The target is poly(3-hydroxyalkanoate) depolymerase from Chitinophaga solisilvae.

Target sequence: MKSEIIHLITQILIEIIPDLADADIDPNESFVKLGANSVDRGELIALTIERLDLNIFPTELASAQTVNELADLIEEKG

Starting nanobody, numbered sequentially: DVQLQASGGGSVQAGGSLRLSCVASQNIFSRLIPGWYRQVPGSQRERVALIAGKMILYAGSVEGRFTISRDNAKNSIYLQMNNLKPEDSAVYYCRAFRRNDYWGQGTQVTVSS

All structures and binding effects described here are computed predictions, not measurements.

## Trial 1: R98E

R98E reverses the charge of the binder's R98, a CDR3 residue that hydrogen-bonds to the backbone of target K77. It would seem that the mutation leaves predicted affinity lower, so the starting design remains the baseline. The variant cannot be placed reliably, but glutamate plausibly fails to replace arginine as a hydrogen-bond donor.

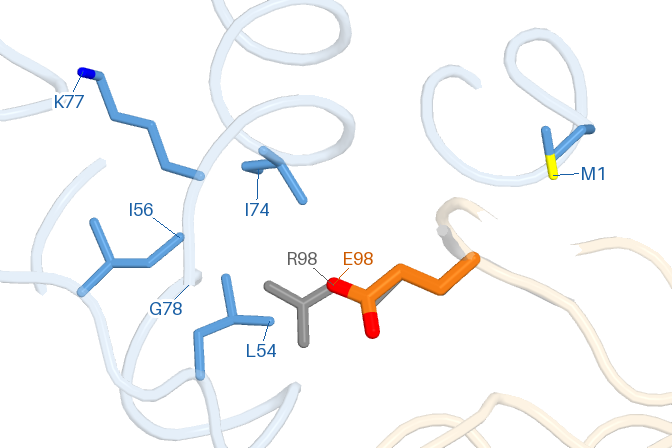
R98E overlaid on the baseline pose, with the old side chain gray, the new one orange, and target residues including K77 and G78 blue. In every panel, a dashed line is a polar contact in that particular model; the text goes by what most predictions agree on, which may be fewer bonds.

## Trial 2: K54D and R99N

In CDR2, binder K54 forms a salt bridge with target D53 and hydrogen bonds to the backbone of E50 and R51. Binder R99 only grazes the target's termini. Introduce K54D with R99N and what you get is a decline in predicted binding, so neither is kept. The pose is uncertain. Aspartate could repel target D53, but the two mutations' effects cannot be separated.

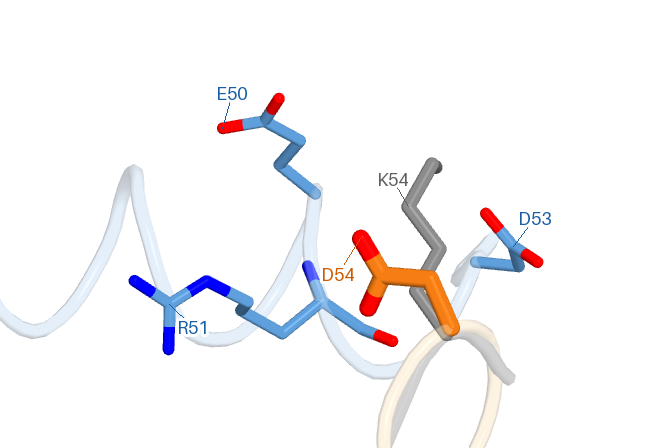
K54D overlaid on the baseline pose, beside target E50, R51 and D53.

## Trial 3: K54Y

K54Y puts an aromatic ring in place of the lysine contacting target E50, R51 and D53. By prediction, it may render the binder less potent than the baseline, and it is dropped. No dependable pose emerges, though a bulky neutral ring may suit this charged patch less than flexible lysine does.

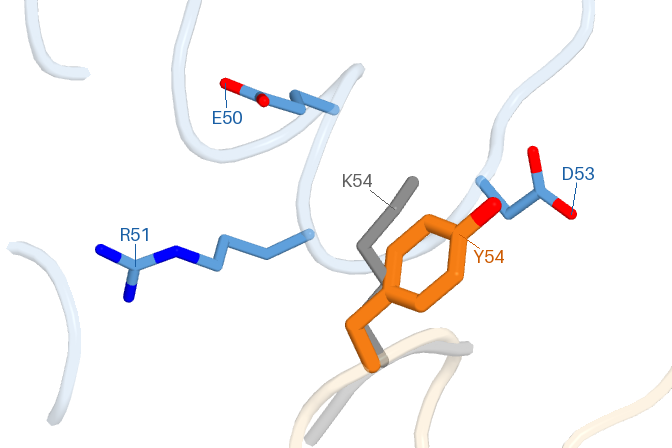
K54Y beside target E50, R51 and D53.

## Trial 4: K54L and R98K

The binder is changed by K54L and R98K, at its contacts with target E50, R51 and D53 and with the K77 backbone, respectively. What follows for modelled binding is impairment, and the baseline stands. Leucine removes a charge and lysine offers fewer hydrogen-bond donors than arginine. Either could matter, and there is no trustworthy pose to consult.

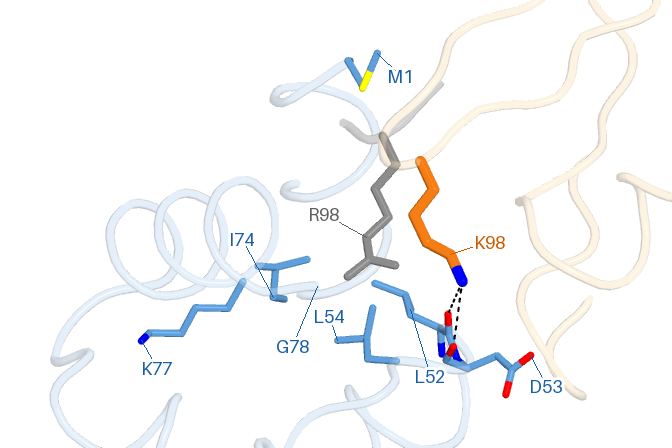
R98K near target D53, K77 and G78.

## Trial 5: L57Q

Binder L57 rests against target L8. Looking at L57Q, the predicted binding verdict is neutral, so leucine stays. Glutamine still touches L8 and adds hydrogen bonds to target H7 and Q11 on the same helix. These bonds may only repay the cost of taking polar groups out of water.

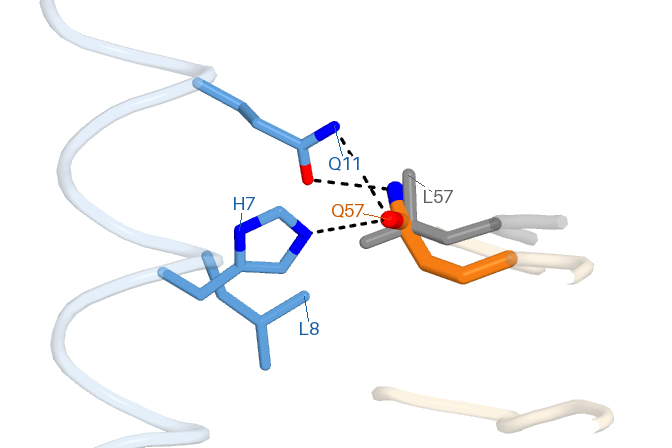
L57Q beside target H7, L8 and Q11.

## Trial 6: I33F

I33F enlarges a binder CDR1 residue that only brushes target L8. The variant's computed binding surpasses that of the baseline, which it replaces. Phenylalanine packs against target L8 and L52, probably covering hydrophobic surface that isoleucine hardly reaches. Meanwhile, binder R98 shifts its hydrogen bonding to the backbone of target D53 and G78, and binder R99 takes over at K77.

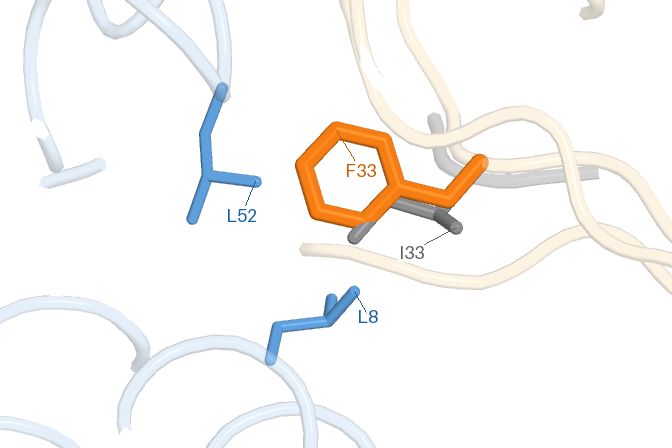
I33F beside target L8 and L52.

## Trial 7: A52P and L57T

A52P and L57T replace two binder CDR2 residues that lie against target L8. It would seem that the pair leaves predicted affinity higher, and both are carried forward.

Proline contacts target L8 and L52, threonine hydrogen-bonds to Q11, and binder F33 now reaches target I5, L54 and I74. Binder R95 loses its salt bridge to target E4, while binder K54 and R98 lose hydrogen bonds to E50 and D53, respectively. Broader hydrophobic packing may outweigh these losses, but neither mutation can be credited alone.

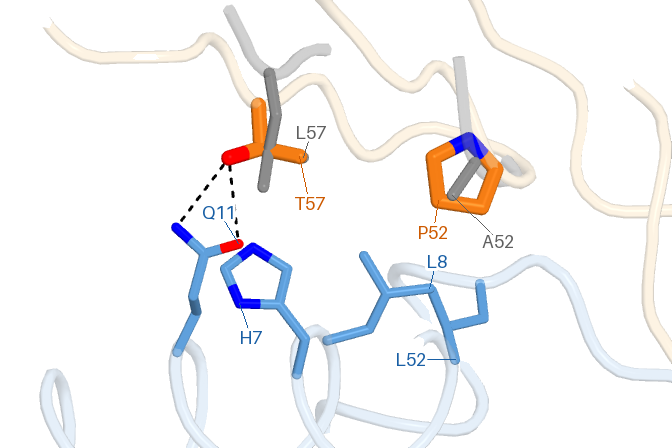
A52P and L57T with target H7, L8, Q11 and L52.

## Trial 8: F33Y

F33Y adds a hydroxyl to the binder ring that contacts target I5, L52, L54 and I74. Introduce it and you get an improvement in predicted binding, making this the new baseline. Tyrosine keeps the I5 and L52 contacts and hydrogen-bonds to the L52 backbone. The salt bridge from binder R95 to target E4 returns, although binder M55 and F97 shed some contacts. Tyrosine likely suits a site where hydrophobic side chains border an accessible backbone.

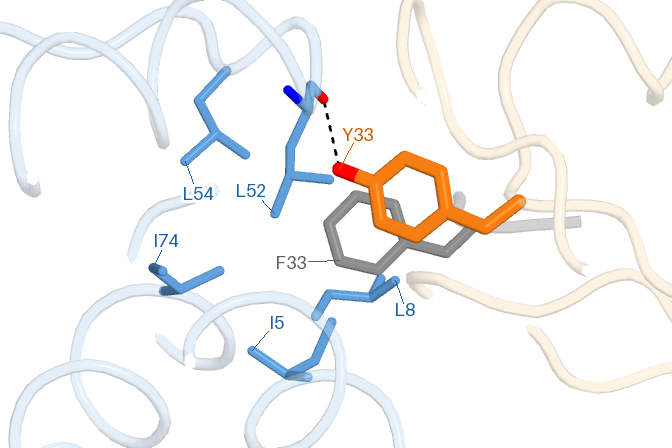
F33Y among target I5, L8, L52, L54 and I74.

## Trial 9: Y33G and R98K

Y33G removes the binder's ring from target I5 and L52, while R98K replaces the arginine bonded to the backbone of target D53 and G78. Together they may render the binder far less potent than the baseline, according to the prediction, and both are discarded. With no reliable pose, weakening of both anchors is only an inference, and each mutation's share is unknown.

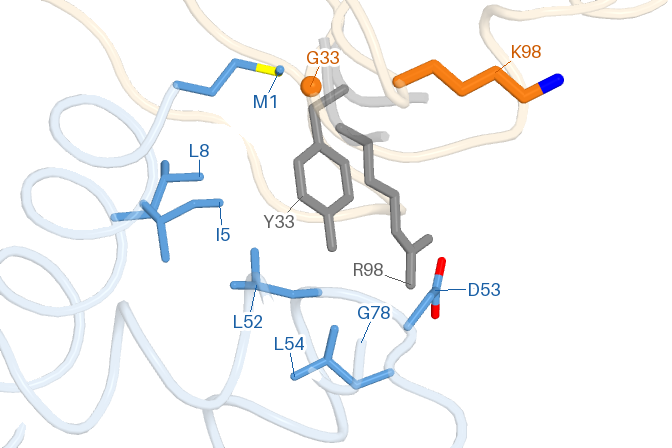
Y33G and R98K overlaid on the baseline pose, near target I5, L52, D53 and G78.

## Trial 10: Y33L

The binder is changed by Y33L alone, replacing the tyrosine that engages target I5 and L52. What follows for predicted binding is severe impairment, so Y33 stays. Leucine touches I5 but loses both the packing and the hydrogen bond at L52. Binder R95 also loses its salt bridge, and new contacts from binder M55 apparently do not compensate. The position seems to need aromatic reach as well as hydrophobicity.

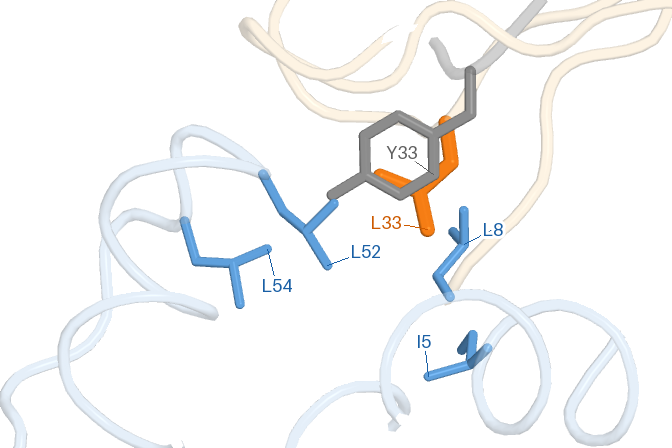
Y33L among target I5, L8, L52 and L54.

## Trial 11: M55I

In CDR2, binder M55 lies across target L8, I12 and R51. Looking at M55I, the computed binding verdict is strongly unfavorable, and methionine is retained. Isoleucine keeps only the R51 contact, probably because its shorter, branched side chain cannot extend to L8 and I12.

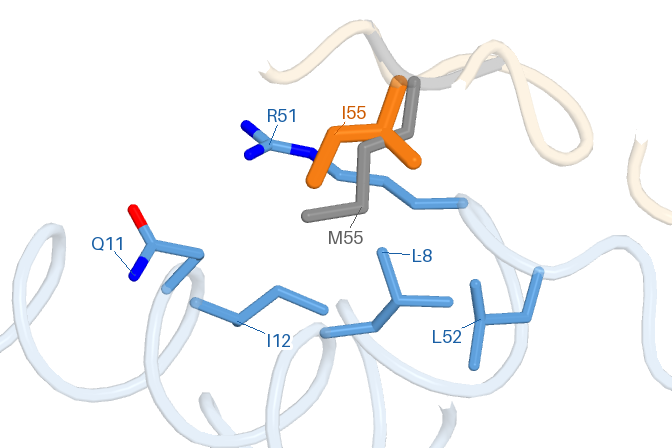
M55I near target L8, I12 and R51.

## Trial 12: D101F

D101F places a large hydrophobic ring where the binder's CDR3 aspartate touches target M1. The variant's predicted binding trails far behind that of the baseline, which is unchanged. No credible pose is available, and the original contact does not explain so large a loss.

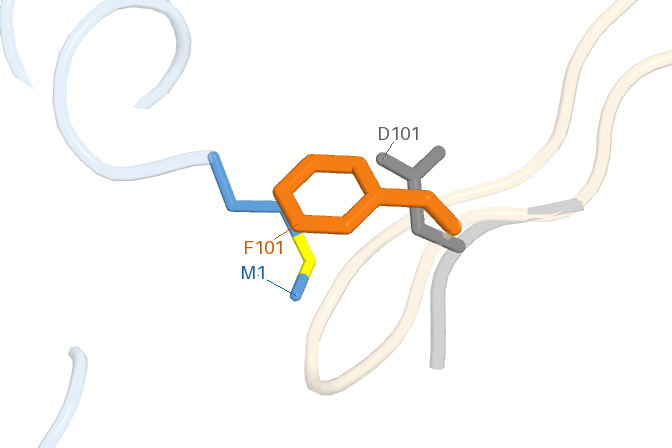
D101F overlaid on the baseline pose, beside target M1.

## Trial 13: K54G

K54G removes the side chain of binder K54, which makes a salt bridge with target D53 and a backbone-to-backbone hydrogen bond with R51. It would seem that this leaves modelled affinity much lower, so lysine stays. The pose is unresolved. Glycine could in principle keep the backbone bond, but its flexibility may unsettle the loop.

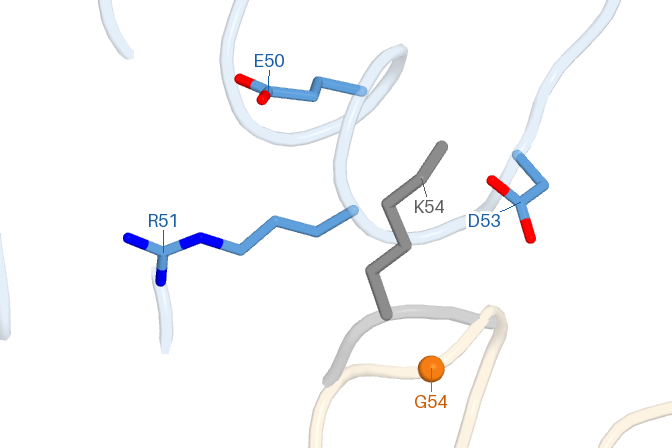
K54G overlaid on the baseline pose, beside target E50, R51 and D53.

## Trial 14: G53V

Binder G53, in CDR2, makes only glancing contact with target R51 and D53. Introduce G53V and you get essentially no shift in predicted binding, so it is not adopted. Valine packs against target D53, while binder K54 exchanges its D53 salt bridge for packing against R51. The gains and losses may cancel.

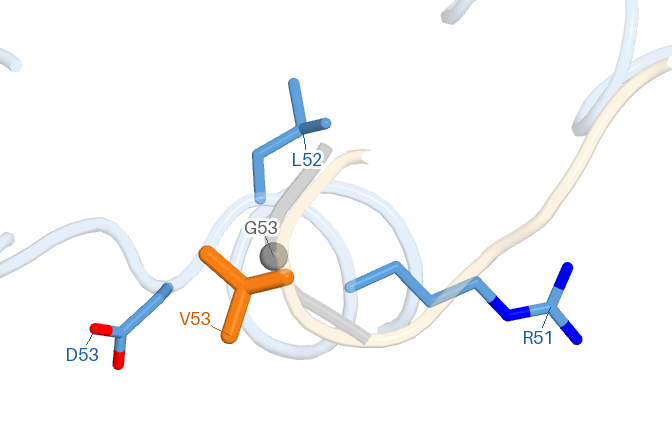
G53V beside target R51, L52 and D53.

## Trial 15: R98V

R98V puts a short nonpolar side chain where the binder's arginine hydrogen-bonds to the backbone of target D53 and G78. The prediction is that it may render the binder much less potent than the baseline, and it is rejected. Valine makes neither bond and merely skims target M1, suggesting that this position needs length and hydrogen-bond donors.

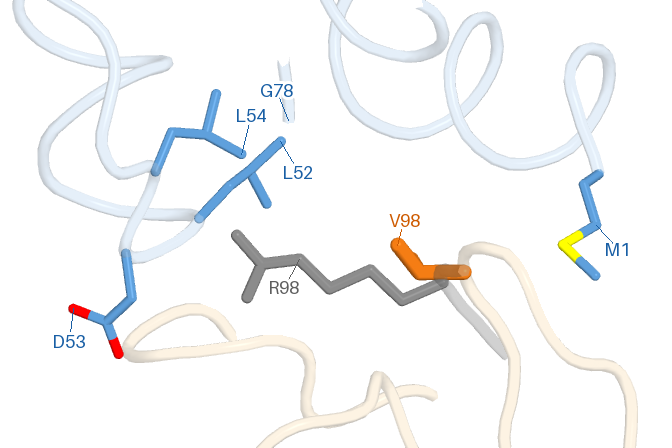
R98V near target M1, D53 and G78.

## Trial 16: G53P

The binder is changed by G53P, at the glycine that scarcely contacts target R51 and D53. What follows for predicted binding is enhancement, and the mutation is kept. Proline packs against target L52 and D53. Binder K54 gives up its salt bridge but settles against target E50 and R51, and binder T57 gains a hydrogen bond to H7. Unlike valine, proline reaches L52 and locks its own backbone, either of which could explain the gain.

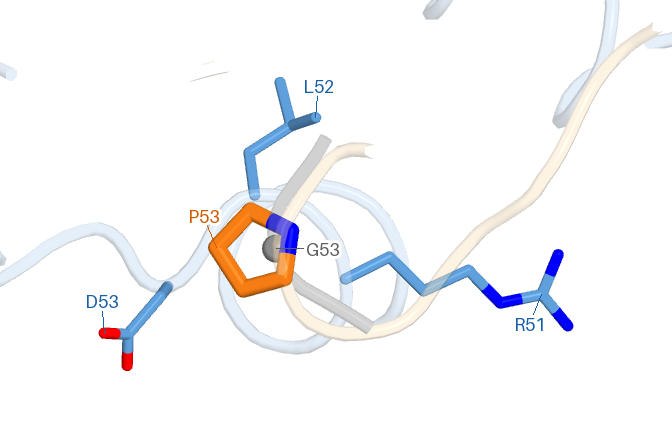
G53P beside target R51, L52 and D53.

## Final design and target preferences

The best design comes from trial 16 and carries I33Y, A52P, G53P and L57T. It is predicted to bind far better than the start, with a confidently modelled interface.

Final sequence: DVQLQASGGGSVQAGGSLRLSCVASQNIFSRLYPGWYRQVPGSQRERVALIPPKMITYAGSVEGRFTISRDNAKNSIYLQMNNLKPEDSAVYYCRAFRRNDYWGQGTQVTVSS

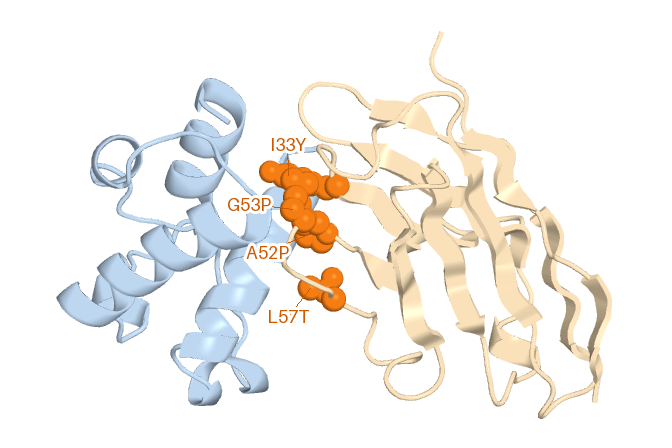
The final complex, with the target pale blue, the binder pale orange, and side chains that differ from the start as orange spheres.

The predictions favor covering the target's hydrophobic patch of I5, L8, I12 and L52. On the binder, that means an aromatic residue at 33, preferably tyrosine for its bond to the target backbone, and a long, flexible methionine at 55. Proline is favored at 53, as is the pairing of proline at 52 with threonine at 57.

Around this patch, they favor lysine at binder position 54, against target E50 and R51, although its salt bridge appears dispensable. Arginine is preferred at 98, where it reaches the backbone of target D53 and G78. Binder Y37, R47, R95 and F97 surround target E4, and binder L50 touches L8, but these positions are untested.

The changes to avoid, as modelled, are smaller aliphatic side chains or glycine at 33, isoleucine at 55, loss of K54 or R98, and a bulky ring in place of D101.